# Substitutions in a nanobody against a bacterial glycosyltransferase

The target was a bacterial glycosyltransferase family 2 protein.

Target sequence: MPKISVLVAVYNTAEYLPQCLDSLLNQTLKDVEVVCVDDASTDDSLDILHQYAARDTRLKVIALDENRGQAHARNIGLSCATGDYIGFVDSDDWLGP

Starting nanobody, numbered sequentially along the chain: QVQLVESGGGSVQAGGSLRLSCAASGSTSSINTMAWFRQAPGKGREGVAVIGFVTLESDAVKGRFTISQDNAKNTLYLQMNSLKPEDTAMYYCAASDSPPNVIRLNSKGFYDYWGQGTQVTVSS

All structures and effects below were predicted by computation, and real binding may differ.

## 1. Phe53Asn

The Phe53Asn substitution was predicted to hurt binding severely. In the starting design, this CDR2 phenylalanine lay against Lys60 and Ile62 on a strand of the target. With asparagine, the binder could not be placed reliably, which suggested that a small polar group was a poor replacement for the ring.

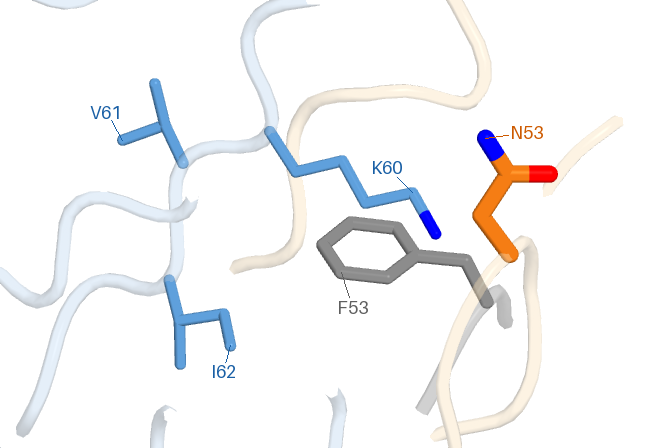
Phe53Asn near target Lys60, Val61 and Ile62, with the old side chain gray, the new one orange and target residues blue. Each close-up shows one of several predicted models, with close polar atoms joined by dashes; some don't hold up in repeat predictions, and the text doesn't count them.

## 2. Asn106Lys

With Asn106Lys in CDR3, the binder's modelled hold was neither tighter nor looser. Lysine still touched target Asp65 but lost the asparagine's hydrogen bond and formed no salt bridge. Binder Leu105 gained contact with target Asp65 and a backbone hydrogen bond to Ala63, perhaps offsetting the loss.

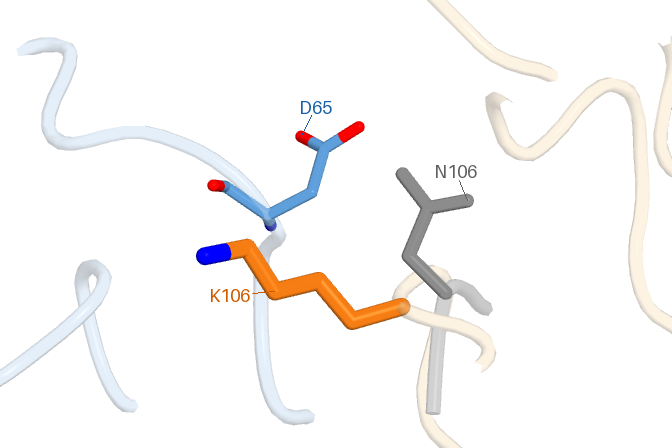
Asn106Lys beside target Asp65.

## 3. Asp59Trp

Asp59Trp did essentially nothing to predicted binding. The CDR2 aspartate had formed a salt bridge with target Arg68 while sitting near the like charge of Glu66. Tryptophan gave up both attraction and repulsion to rest against Arg68 and His72, and binder Leu105 again engaged target Ala63 and Asp65. The trade appeared to be even.

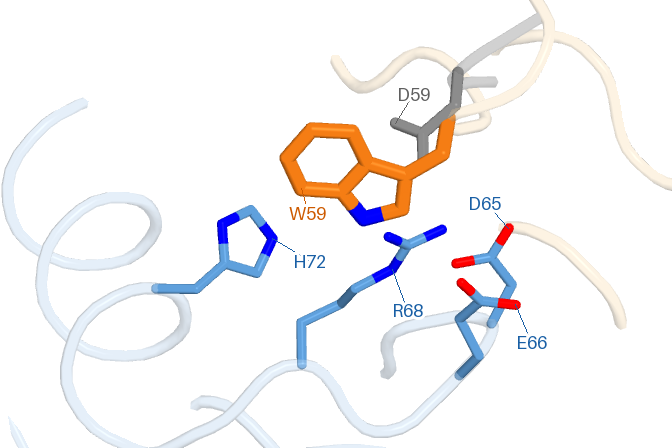
Asp59Trp with target Asp65, Glu66, Arg68 and His72.

## 4. Val102Tyr

For the binder carrying Val102Tyr, computed association was favored over the running best. The CDR3 valine had touched His50 on a target helix and Val61 on the strand. Tyrosine kept these contacts and reached Leu46, so its ring probably covered more of the surface between helix and strand. This design became the running best.

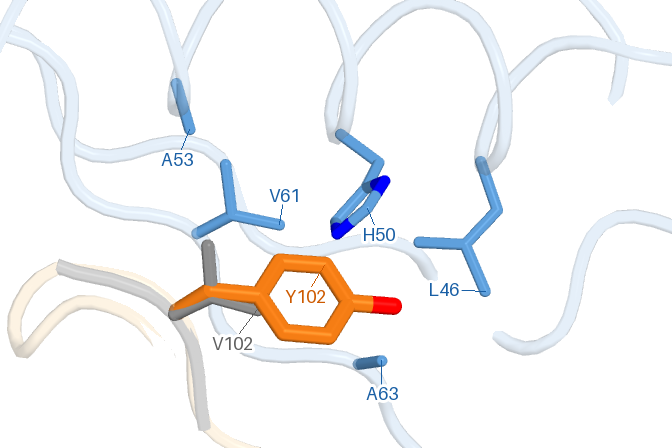
Val102Tyr with target Leu46, His50 and Val61.

## 5. Arg104His

Arg104His was expected to hurt binding. Histidine touched target Ala63, as the CDR3 arginine had, but binder Leu56 left target Ile62 and binder Asn106 lost its hydrogen bond to Asp65. The cost seemed to lie in how the rest of the binder was seated.

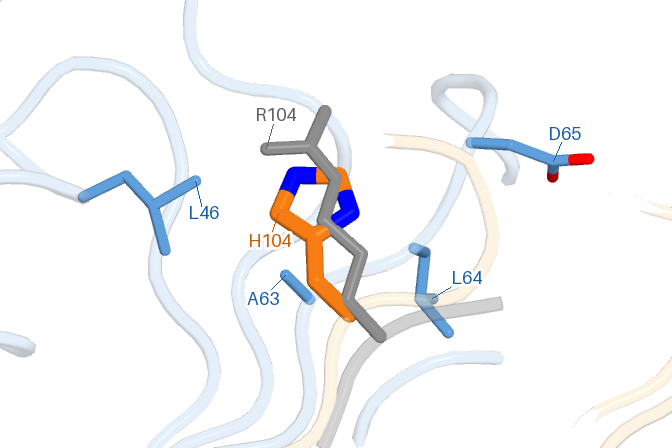
Arg104His near target Leu46, Ala63 and Asp65.

## 6. Arg104Tyr

Arg104Tyr made the predicted hold far looser. The new ring kept target Ala63 and reached Leu46, while binder Tyr102 lost Leu46. Binder Phe53 left target Cys80, which it touched in the running best, and binder Leu56 shifted from Ile62 to Ile76. A new backbone hydrogen bond from binder Leu105 to Ala63 did not compensate. Both rings tried here may have fitted less easily than the flexible arginine.

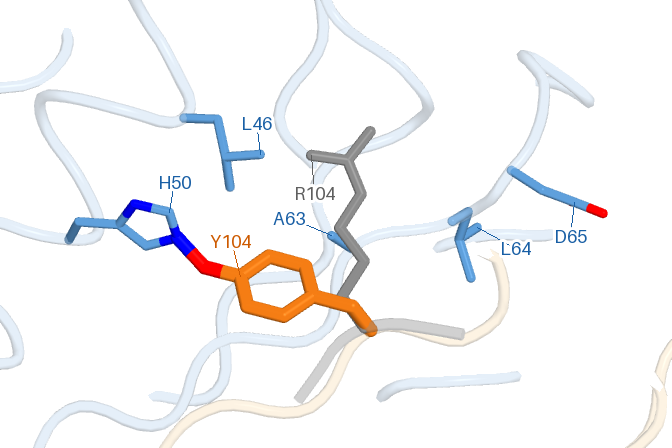
Arg104Tyr near target Leu46, His50 and Ala63.

## 7. Phe53Trp

Phe53Trp left modelled binding essentially unchanged. Tryptophan kept target Lys60, Ile62 and Cys80 and added contact with Val61, including a hydrogen bond to its backbone. Binder Pro99 met target His50 and Ala54, binder Tyr102 exchanged Leu46 for Leu49, and binder Asp59 was no longer close to Glu66. The site evidently accepted a larger aromatic without rewarding it, and phenylalanine stayed.

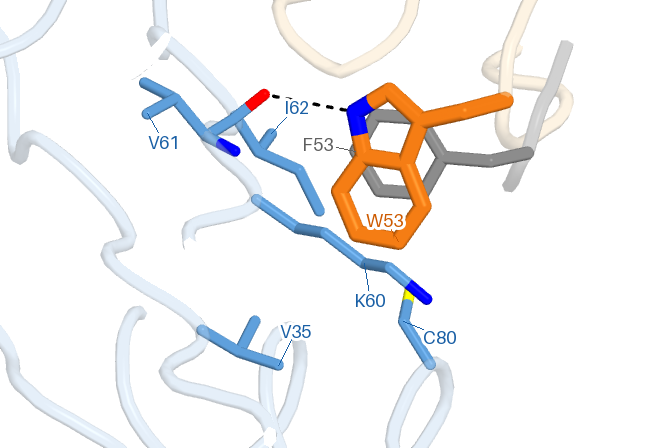
Phe53Trp with target Lys60, Val61, Ile62 and Cys80.

## 8. Tyr102Asn

With Tyr102Asn, predicted association was strongly disfavored relative to the running best. Tyrosine had spanned target Leu46, His50 and Val61, whereas the asparagine design yielded no dependable binding arrangement. A short amide was probably too small and polar for this largely hydrophobic patch.

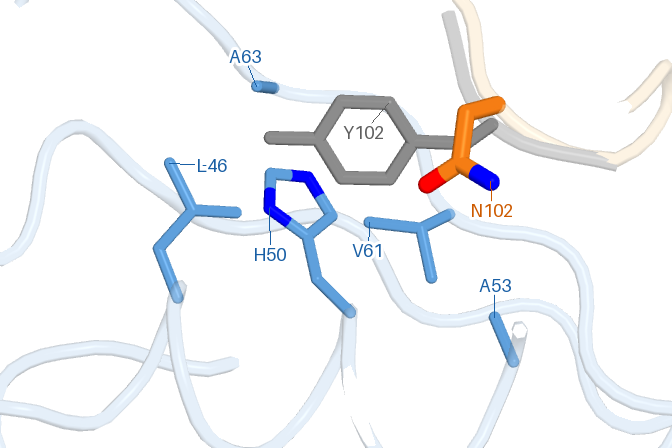
Tyr102Asn near target Leu46, His50 and Val61.

## 9. Pro100Asn

The Pro100Asn substitution helped binding in the prediction. Neither residue made persistent contact with the target, so the contacts did not explain the gain. Removing proline's backbone constraint might have let CDR3 settle more comfortably, though that was conjecture. This design, carrying Asn100 and Tyr102, became the running best.

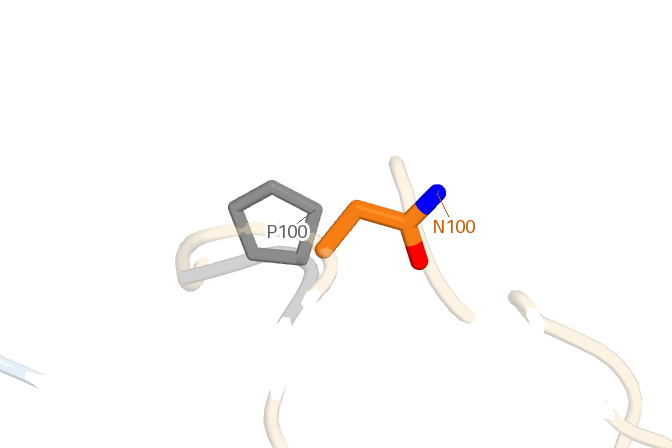
Pro100Asn, with no target residue near enough to be drawn.

## 10. Phe53Val

Phe53Val loosened the computed hold greatly. Valine retained target Lys60 but lost Ile62 and Cys80, and binder Tyr102 came away from Leu46. Together with the asparagine and tryptophan designs, this suggested that hydrophobicity alone was insufficient and that position 53 needed the reach of a large ring.

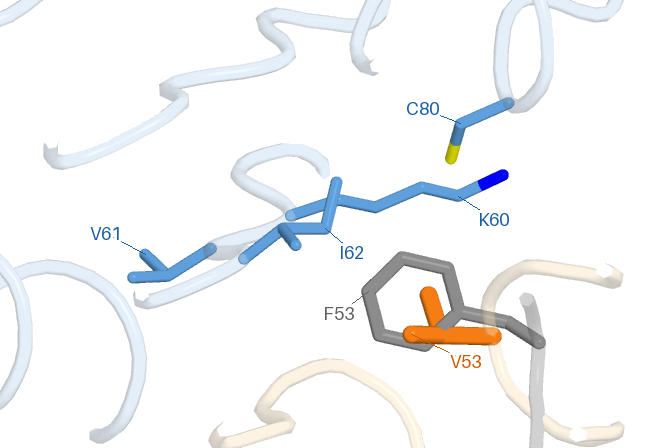
Phe53Val with target Lys60, Ile62 and Cys80.

## 11. Ile103Leu

Relative to the running best, Ile103Leu reduced predicted binding. The CDR3 backbone stayed hydrogen bonded to that of target Val61 and Ala63, but the side chain lost Ile62, as did binder Leu56. Since the two residues are isomers, shape was the likely cause: isoleucine branches closer to the backbone, which also suits a strand-like conformation.

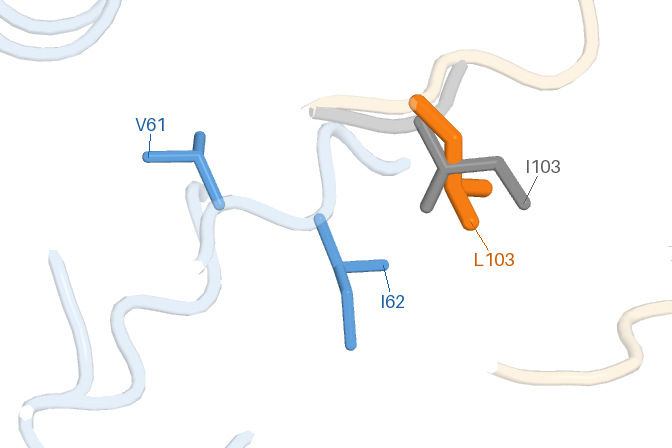
Ile103Leu beside target Val61 and Ile62.

## 12. Tyr102Met

For the binder carrying Tyr102Met, modelled association was disfavored. Methionine kept target His50 but exchanged Leu46 and Val61 for Ala53 and Ala54. The flexible chain apparently lay along the helix and no longer bridged to the strand.

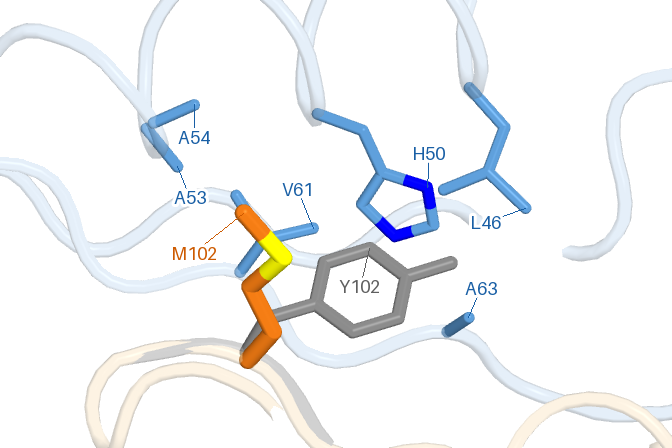
Tyr102Met with target Leu46, His50, Ala53, Ala54 and Val61.

## 13. Ser58Lys

Ser58Lys was predicted to be neutral for binding. Neither side chain at this CDR2 position engaged the target consistently, so the added charge had no evident partner. Binder Asn106 lost its hydrogen bond and other contact with target Asp65, at no apparent net cost.

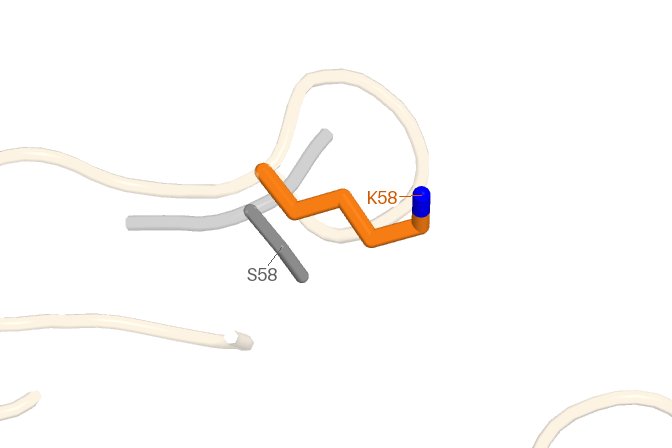
Ser58Lys, with no target residue within drawing distance.

## 14. Tyr102Leu

With Tyr102Leu, the expected hold on the target was looser. Leucine preserved the contacts with target His50 and Val61 but fell short of Leu46. It offered suitable nonpolar chemistry, yet seemed to lack the length and broad face of tyrosine.

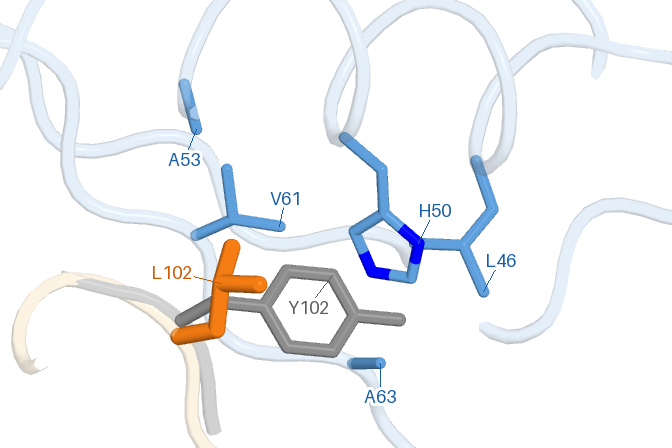
Tyr102Leu with target Leu46, His50 and Val61.

## 15. Asp59Glu

Asp59Glu made essentially no difference to computed binding. The longer acid kept the salt bridge with target Arg68, lay against that residue and avoided the close approach to Glu66. As with tryptophan, relieving the repulsion brought no net benefit, and aspartate stayed.

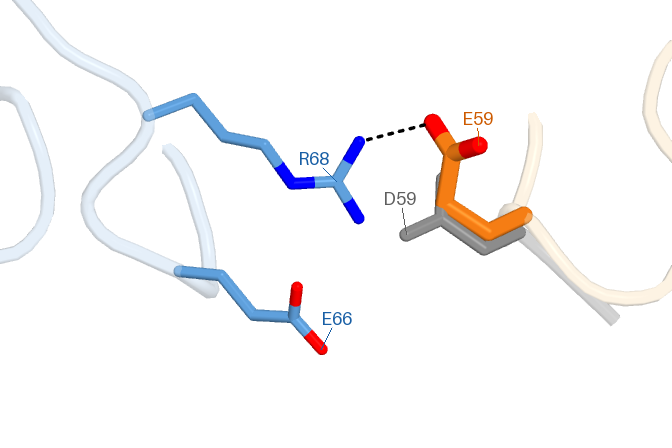
Asp59Glu with target Glu66 and Arg68.

## 16. Tyr102Val

With Tyr102Val, predicted association was less favorable than for the running best. This reversion restored the starting residue, now alongside Asn100. Valine touched only target Val61, losing Leu46 and His50, so tyrosine's advantage held whether binder position 100 was proline or asparagine.

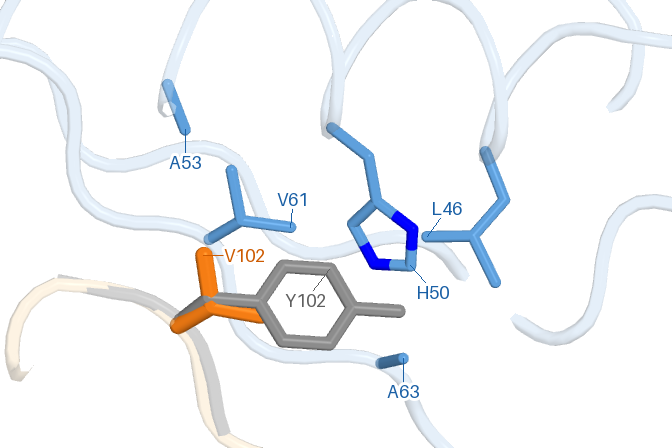
Tyr102Val with target Leu46, His50 and Val61.

## 17. Asn106Arg

Asn106Arg hurt binding in the model. Arginine touched target Asp65 but lost the hydrogen bond and, despite its opposite charge, made no salt bridge. Lysine had lost the same bond without penalty, so that loss alone did not explain the result. The lysine design, however, had gained contacts through binder Leu105 and had been made from an earlier running best.

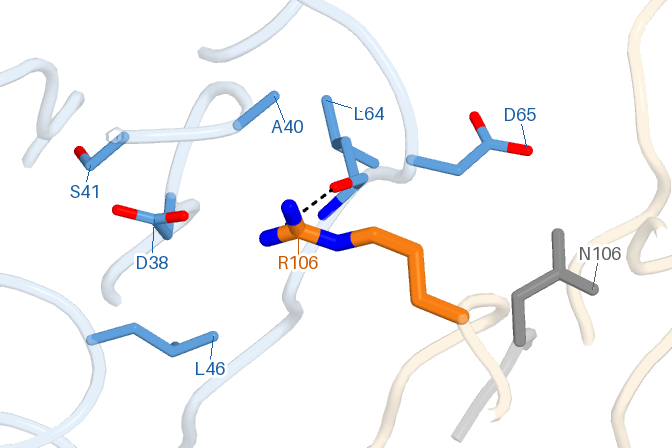
Asn106Arg near target Asp38, Leu64 and Asp65.

## 18. Asn101Trp

Asn101Trp left the predicted hold far looser. The CDR3 asparagine had hydrogen bonded to the backbone of target Ala53 and Leu59. Tryptophan lost these bonds, although it kept the backbone pairing with Val61 and spread over His50, Ala53, Ala54, Lys60 and Val61.

Binder Tyr102 gained target Ala63, and binder Leu105 engaged Ile62 and Ala63. In CDR2, however, Phe53 left target Cys80, and Val54 and Leu56 left Ile62. The bulky ring probably both removed a polar anchor and displaced the binder.

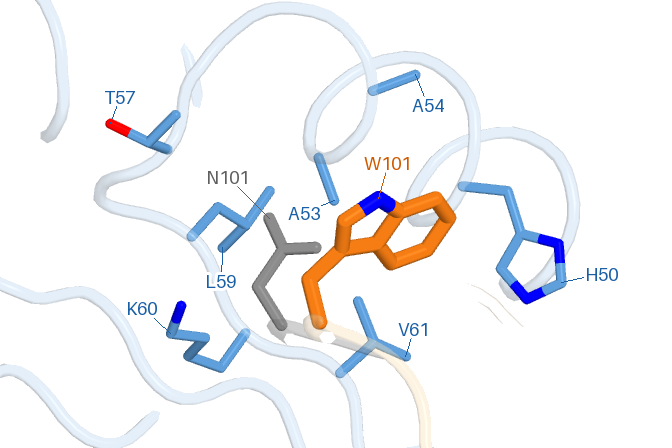
Asn101Trp with target His50, Ala53, Leu59, Lys60 and Val61.

## The final design

The best design overall was design 9, combining Val102Tyr and Pro100Asn. It was predicted to bind far better than the starting nanobody, with moderate confidence in the modelled interface.

Final sequence: QVQLVESGGGSVQAGGSLRLSCAASGSTSSINTMAWFRQAPGKGREGVAVIGFVTLESDAVKGRFTISQDNAKNTLYLQMNSLKPEDTAMYYCAASDSPNNYIRLNSKGFYDYWGQGTQVTVSS

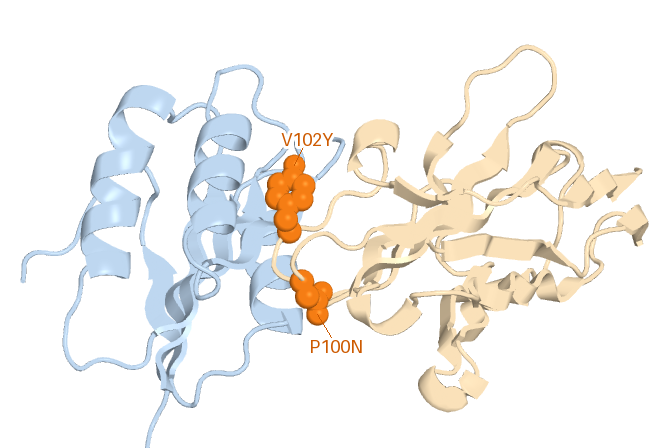
The whole final complex, with the target pale blue, the binder pale orange and the substituted side chains Asn100 and Tyr102 as orange spheres.

## What this target wants from a binder

The predictions favored a CDR3 paired with the target strand, through backbone hydrogen bonds from binder residues 101 and 103 to Val61 and Ala63. Position 101 preferred asparagine, a small amide bonding to the target backbone, over tryptophan. Position 102 did best with tyrosine, spanning target Leu46, His50 and Val61. Position 103 preferred isoleucine to leucine against target Ile62, and position 104 preferred arginine to either ring. Asparagine was favored over proline at 100, without steady target contact.

In CDR2, the predictions called for a large aromatic at 53, with binder Val54 and Leu56 completing the hydrophobic cover over target Ile62 and Cys80. Binder positions 58 and 59 tolerated the substitutions tried, while 106 accepted asparagine or lysine better than arginine.

The predictions argued against small residues at 53, aliphatic or small polar ones at 102, and bulk at 101. They also argued against gaining local contacts at the expense of the cover over target Ile62, which thinned in several of the designs expected to bind more weakly.